# Tuning a minibinder against a Pseudomonas P47K protein

The starting design is a 94-residue minibinder that rests two helices against the strands of its target, a cobalamin synthesis protein/P47K protein from Pseudomonas. All structures and binding outcomes here come from computation, not from measurement.

Target sequence: MGWRWHPSQQFDLQRVLHWLEGMAWRRAKVVIHSEGGWYSGNVLEGAPLAWQISEWRQDSRLELIFSAPHDVDTLQAQMAGCLA

Starting design: MNIEEIRDVVKKLALEKFEKESEDFDADEIIEDVVVEELKKRGVSIEEIEKILNDILHISFKVSDKGFKIKKDNEKAFKEFLEETLDFLIEKYR

Modelled complex:
């Protein structure tokens, strides 16, 4: 599952981190714009997410890979709740 | 760790994995899986592996705006992405 957000939209890094750590994905791939700049994560199952400074500027992107079905609209709304 | 040391084994294993896939797949995910396994075998820390995974993520974004899946019958496109990815990593971690 994947989403894209306009680069003018800014996320709260801690809310995104807490949201992602609270769910059971197999992989999480993310690039997001925040008030403090652009950050990325590409995280293996079971490993902690540590934000890295990113040079990407085109859009914010999230891709989640699950072992079981998930509701796309619910996940999109939850990510929107992480907007700063 | 010198990425050039694993170039040939990563190419071999990634192509083998591509040949076993029955449907469309994300090319970066195949390459990531192979790279992670080889680096773990060589004792590379999870922190260092995540830096390399983030580099692969950015390469895949440049190649595909839409998260494009490579079809099973498009081996040429997969090989080109694999070579571009390895060339980038070898240069960055030279």
């Amino acid at each position: 599952m994947g989403w894209r957000w306009h680069p003018s939209q800014q996320f709260d890094l801690q809310r995104v981190l807490h949201w992602l750590e609270g769910m059971a994905w197999r992989r999480a791939k993310v690039v997001i714009h925040s008030e403090g700049g652009w950050y990325s994560g590409n995280v293996l199952e079971g490993a902690p997410l540590a934000w890295q400074i990113s040079e990407w500027r085109q859009d914010s992107r999230l891709e989640l890979i699950f072992s079981a079905p998930h509701d796309v609209d619910t996940l999109q709304a939850q990510m929107a709740g992480c907007l700063a | 760790m010198n990425i050039e040391e694993i170039r040939d084994v990563v190419k071999k294993l990634a192509l083998e994995k591509f040949e076993k896939e029955s449907e469309d797949f994300d090319a970066d995910e195949i390459i990531e899986d192979v790279v992670v396994e080889e680096l773990k075998k060589r004792g590379v820390s999870i922190e260092e592996i995540e830096k390399i995974l983030n580099d692969i993520l950015h390469i895949s974004f440049k190649v595909s705006d839409k998260g494009f899946k490579i079809k099973k019958d498009n081996e040429k496109a997969f090989k080109e992405f694999l070579e571009e990815t390895l060339d980038f990593l070898i240069e960055k971690y030279r």

On binder helix 2, Asp28 forms a salt bridge with target Lys29, and Glu32 pairs with target Arg27 and Lys29. On helix 3, Leu53 lies against target Asn42 and Leu44, Asn54 hydrogen-bonds to target Ser40, Leu57 meets target Lys29, and Phe61 rests on target Val31, Trp56 and Arg61.

Each step mutates the reference, the best design so far, and is compared with it. Mutations always refer to the binder.

## Step 1: E29R

What does E29R, a charge reversal on helix 2, do?

Prediction: Computed binding goes down sharply. Binder Glu29 only grazes target Arg27, Lys29 and Ile65, yet with arginine the binder cannot be placed reliably. Repulsion from the two basic target residues is a plausible cause. The starting design remains the reference.

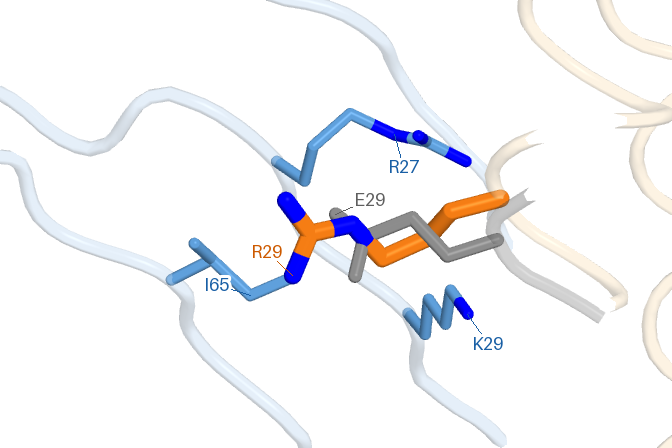
E29R near target Arg27, Lys29 and Ile65, with the old side chain gray, the new one orange and target residues blue. Only one of the repeated predictions is pictured each time, with dashes for its possible hydrogen bonds; some don't hold up in repeat predictions, and the text doesn't count them.

## Step 2: L53S/D65E

How does the design fare with L53S on helix 3 and D65E in the following loop?

Prediction: Predicted affinity is far lower, and the binding mode becomes uncertain. Serine is too small and polar to cover target Asn42 and Leu44 as leucine does. Binder Asp65 only brushes target Arg4, Gln58 and Arg61, so L53S is the likelier cause, though it is not isolated. Neither mutation is kept.

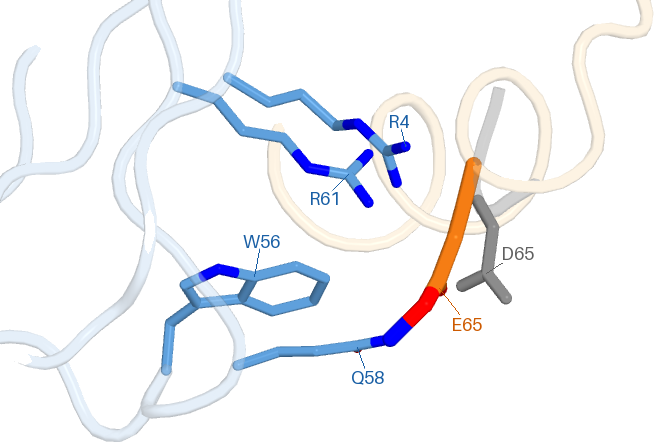
D65E near target Arg4, Trp56, Gln58 and Arg61.

## Step 3: N54H/K66Y

What follows when N54H/K66Y adds rings to helix 3 and the loop?

Prediction: The variant is predicted to bind much worse, with no dependable placement. Binder Asn54 hydrogen-bonds to target Ser40 and the Gly41 backbone, beside Gln52, and histidine may be too bulky there. Binder Lys66 has no lasting contact to lose. The reference stands.

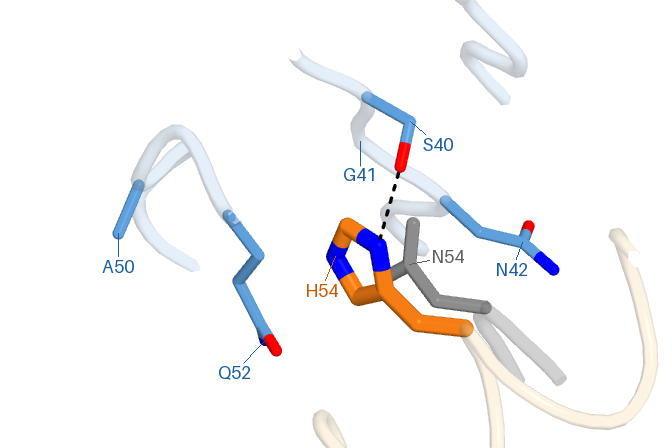
N54H among target Ser40, Gly41, Asn42 and Gln52.

## Step 4: D33S/L53I

How does D33S on helix 2 combine with the conservative L53I?

Prediction: Predicted affinity decreases greatly, and no clear binding mode emerges. Isoleucine branches next to the backbone and may fit target Asn42 and Leu44 poorly. D33S also removes a negative charge at the edge of target Arg27, so either could be responsible. Both are dropped.

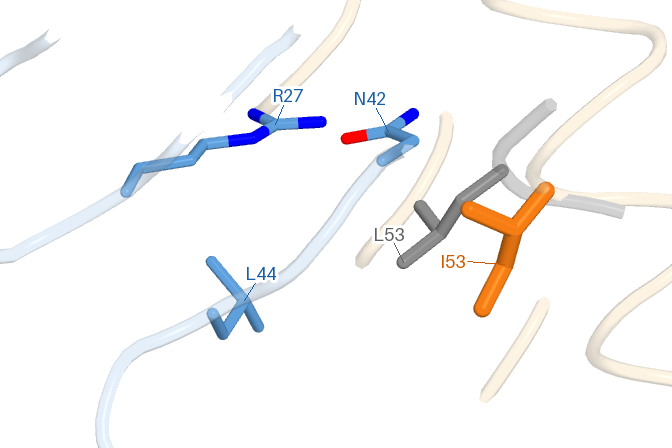
L53I near target Arg27, Asn42 and Leu44.

## Step 5: L53S/N54E

What happens when L53S/N54E changes neighbors on helix 3?

Prediction: The pair is predicted to weaken binding severely, leaving the binder's position unresolved. Serine gives up the nonpolar cover of target Leu44, while glutamate may overreach the hydrogen-bonding site at target Ser40 and Gly41. The reference is unchanged.

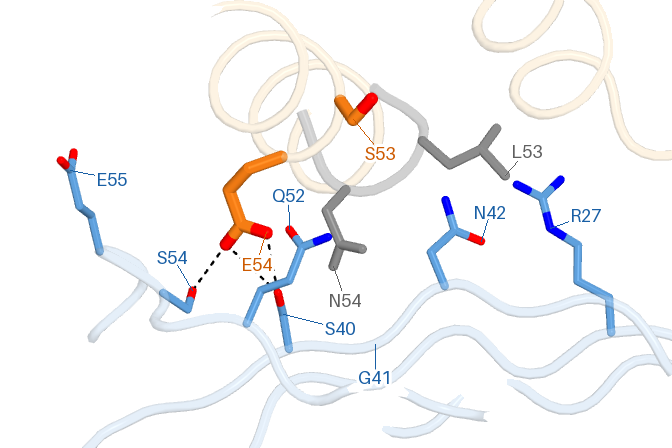
L53S/N54E near target Ser40, Gly41, Asn42 and Gln52.

## Step 6: K40W/N54F

What do the aromatic side chains of K40W/N54F do on helices 2 and 3?

Prediction: Computed binding goes down steeply, and the modelled complex is unreliable. Binder Lys40 makes only glancing contact with target Leu44. Phenylalanine cannot reproduce the side-chain hydrogen bonding of binder Asn54, which may explain the loss, although tryptophan could contribute. The pair is discarded.

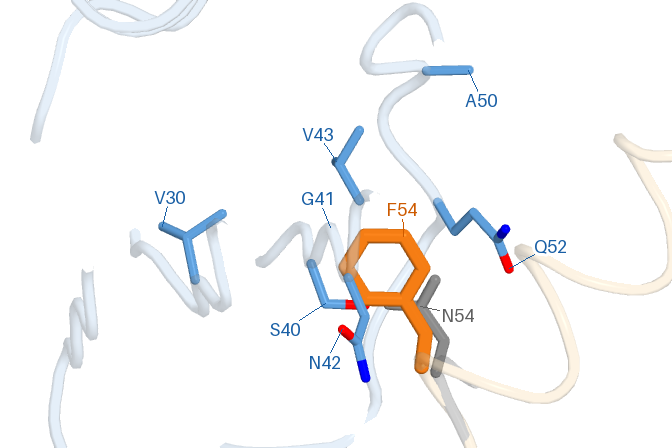
N54F, laid onto the reference pose, near target Ser40, Gly41, Asn42 and Gln52.

## Step 7: H58G/F61R

How does helix 3 respond to H58G/F61R?

Prediction: Predicted affinity is much lower, with no trustworthy pose. Glycine cannot make the hydrogen bond from binder His58 to target Ser54, and it tends to loosen helices. Arginine replaces the ring lying on target Val31, Trp56 and Arg61, and may repel that last residue. Neither is retained.

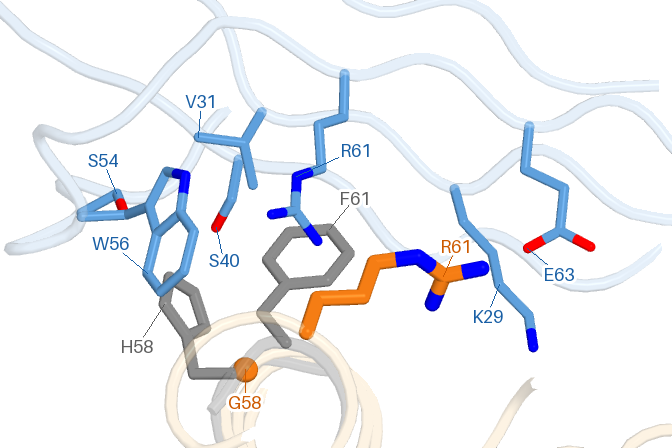
H58G/F61R, laid onto the reference pose, near target Val31, Ser54, Trp56 and Arg61.

## Step 8: N54Y/K66R

What is the effect of N54Y together with the conservative K66R?

Prediction: The design is predicted to bind far worse and finds no settled position. Binder residue 66 keeps its charge and had no stable contact, so suspicion falls on tyrosine, probably too large for the site at target Ser40 and Gly41. The reference stays.

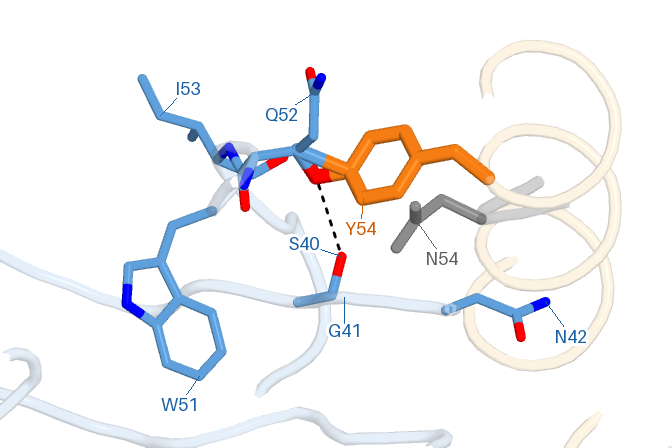
N54Y near target Ser40, Gly41, Asn42 and Gln52.

## Step 9: V36Y/F61Y

What does V36Y/F61Y, a tyrosine on each helix, do?

Prediction: Predicted affinity decreases by a large margin. Binder Tyr36 contacts target Leu44, as valine does. Binder Tyr61 keeps target Trp56 and Arg61 but loses Val31, perhaps because its hydroxyl suits that nonpolar spot poorly. Other contacts rearrange, including a new salt bridge from binder Asp33 to target Arg27, so the cause is unclear. Both mutations are set aside.

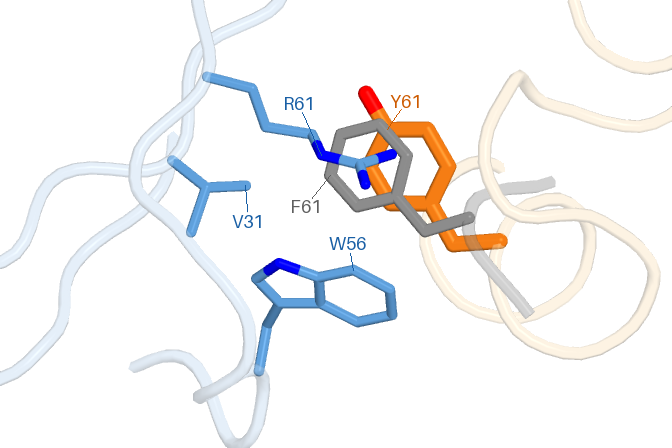
F61Y against target Val31, Trp56 and Arg61.

## Step 10: E32M/N54E

What happens when E32M/N54E moves an acid from helix 2 to helix 3?

Prediction: Computed binding goes down a long way. Methionine loses the salt bridges to target Arg27 and Lys29 and the hydrogen bond to Asn42. Binder Glu54 keeps target Ser40 but trades Gly41 and Gln52 for Ser54. The binder shifts, breaking the backbone hydrogen bond from its Leu53 to target Asn42. Glu32 may therefore anchor the binder, though the mutations' effects cannot be separated. The reference holds.

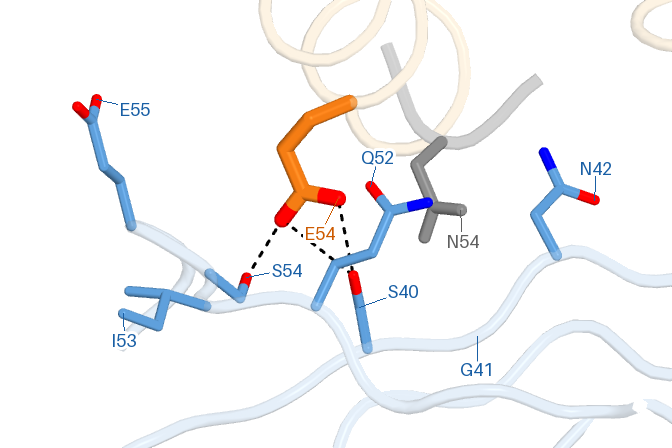
N54E near target Ser40, Gly41, Gln52 and Ser54.

## Step 11: L53F

What does L53F do alone on helix 3?

Prediction: It is predicted to weaken binding greatly, and the binder's placement becomes doubtful. Phenylalanine is nonpolar like leucine, so the fit against target Asn42 and Leu44 apparently depends on shape. That agrees with the serine and isoleucine variants. Leu53 stays.

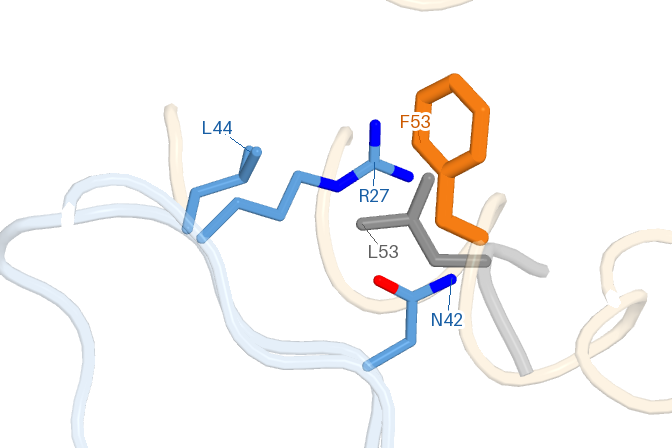
L53F near target Arg27, Asn42 and Leu44.

## Step 12: L53S/F61E

How do the polar side chains of L53S/F61E affect the design?

Prediction: Predicted affinity is far lower, without a credible binding mode. Both mutations remove nonpolar surface, one facing target Leu44 and the other facing target Val31 and Trp56. Any attraction between glutamate and target Arg61 seems insufficient to compensate. Neither is carried forward.

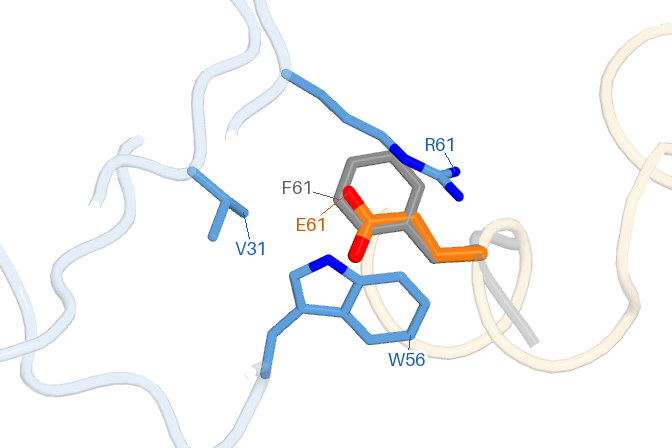
F61E, laid onto the reference pose, near target Val31, Trp56 and Arg61.

## Step 13: L57W

What does the larger side chain of L57W do on helix 3?

Prediction: Predicted affinity increases. Leucine reaches only target Lys29, whereas tryptophan also spreads over Val30, Val31, Arg61 and Glu63, probably filling space left open. Binder Ile46 now meets target Leu44 and binder Glu50 hydrogen-bonds to the Leu44 backbone, while binder Asn54 eases away from target Gly41. The L57W design becomes the reference.

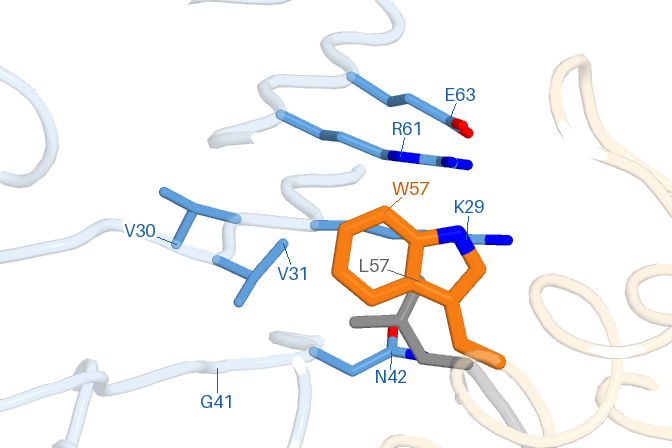
L57W against target Lys29, Val30, Val31, Arg61 and Glu63.

## Step 14: E50T/F61L

How do the smaller side chains of E50T/F61L perform on helix 3?

Prediction: The variant is predicted to bind much worse. Binder Glu50 lies along target Val43 and Leu44 and bonds to the Leu44 backbone, but threonine merely skims Asn42. Binder Leu61 keeps the partners phenylalanine had, yet binder Trp57 loses target Arg61 and Glu63. Either change could matter, and the L57W reference stays.

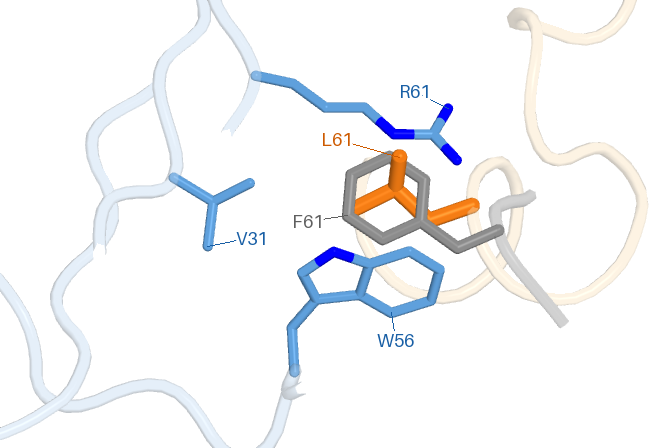
F61L against target Val31, Trp56 and Arg61.

## Step 15: E50D

What does E50D do by shortening a side chain while keeping its charge?

Prediction: Computed binding goes down. Aspartate loses the hydrogen bond to the target Leu44 backbone and only brushes Val43, Leu44 and nearby residues. Binder Ile46 also loses target Leu44. As with threonine, the side chain seems too short, so Glu50 is retained.

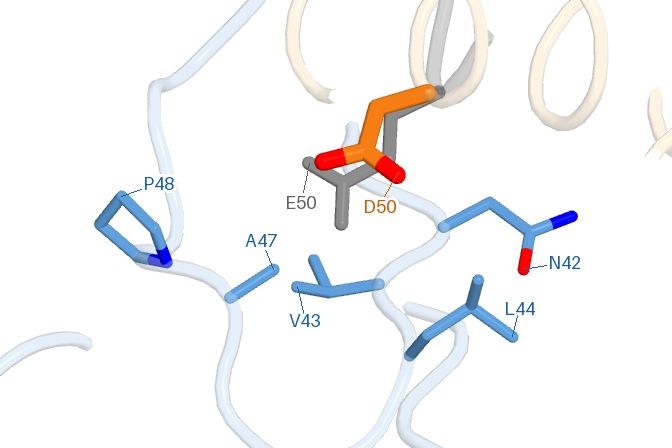
E50D near target Asn42, Val43, Leu44, Ala47 and Pro48.

## Step 16: E29Y/E50H

What happens when E29Y/E50H exchanges a glutamate on each helix for a ring?

Prediction: Predicted affinity is higher. In the reference, binder Glu29 pairs with target Lys29 but sits near the like-charged Glu63. Tyrosine instead hydrogen-bonds to Glu63 and lies against target Arg27, Lys29 and Ile65, without the positive charge tried in step 1. Binder His50 preserves the contacts with target Val43 and Leu44, including the backbone hydrogen bond, suggesting that reach matters more than charge. Neither mutation is isolated, and both join L57W in the reference.

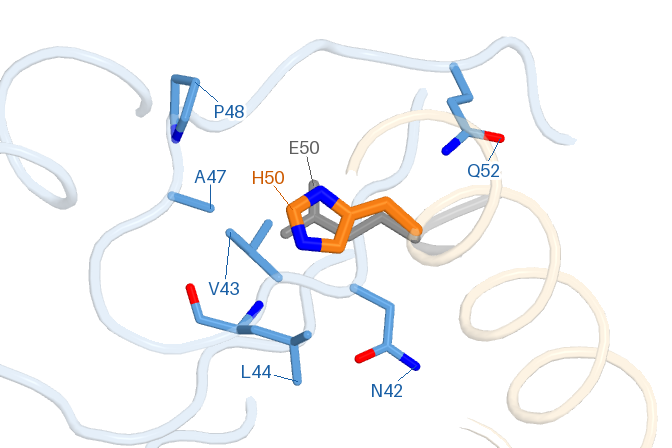
E50H near target Asn42, Val43, Leu44 and Gln52.

## Step 17: V36A/N54D

What is the effect of V36A on helix 2 with N54D on helix 3?

Prediction: The pair is predicted to strengthen binding. Alanine gives up most of the contact with target Leu44. Aspartate keeps the hydrogen bond to target Ser40 and lies against Asn42 instead of Gln52. Unlike the larger replacements at binder position 54, it matches asparagine in size, which may explain its fit. Binder Asp33 gains a salt bridge with target Arg27, and binder His50 reaches target Asn42. The credit cannot be divided, and both mutations are kept.

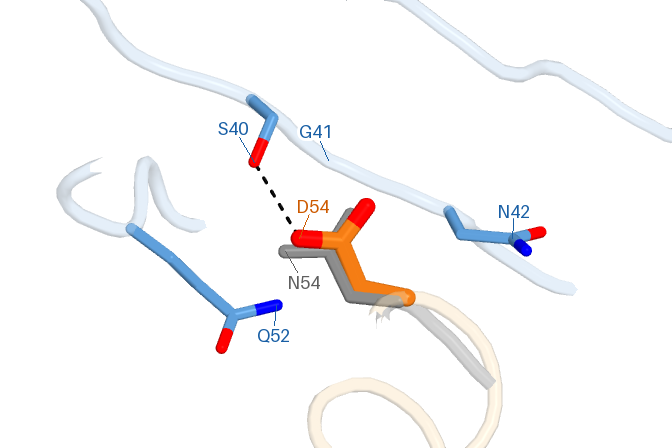
N54D near target Ser40, Gly41, Asn42 and Gln52.

## The resulting design

The best design overall carries E29Y/V36A/E50H/N54D/L57W. It is predicted to bind far better than the starting design, and its interface is modelled with confidence.

Final design: MNIEEIRDVVKKLALEKFEKESEDFDADYIIEDVVAEELKKRGVSIEEIHKILDDIWHISFKVSDKGFKIKKDNEKAFKEFLEETLDFLIEKYR

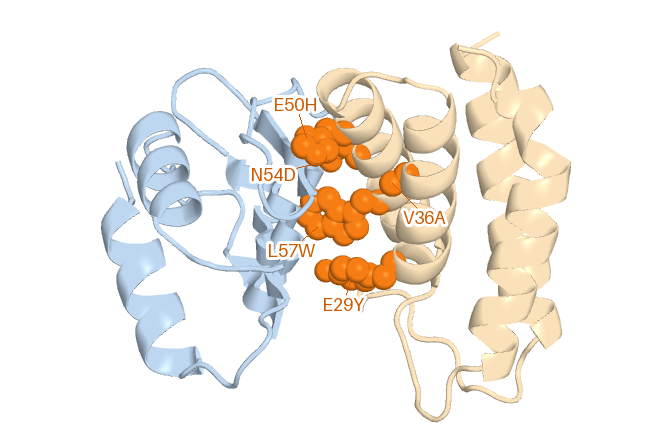
The whole final complex, with the target pale blue, the binder pale orange and side chains that differ from the start as orange spheres.

## What this target wants from a binder

On helix 3, the predictions favor tryptophan at binder position 57, spanning target Lys29, Val30, Val31, Arg61 and Glu63. They favor leucine at 53 against target Asn42 and Leu44, and a compact hydrogen-bonding residue, aspartate or asparagine, at 54 beside target Ser40. Position 50 needs the reach of histidine or glutamate to meet the target Leu44 backbone. Phenylalanine at 61 and histidine at 58 look worth keeping, though they were changed only in pairs.

On helix 2, the predictions favor acids at 28, 32 and 33 facing target Arg27 and Lys29. The best design also has tyrosine at 29, bonding to target Glu63, and accepts alanine at 36.

The predictions argue against arginine at binder position 29, short side chains at 50 and phenylalanine at 53. With less certainty, because the evidence comes from paired mutations, they also disfavor serine or isoleucine at 53, long or bulky residues at 54, a charge at 61 and loss of the acid at 32.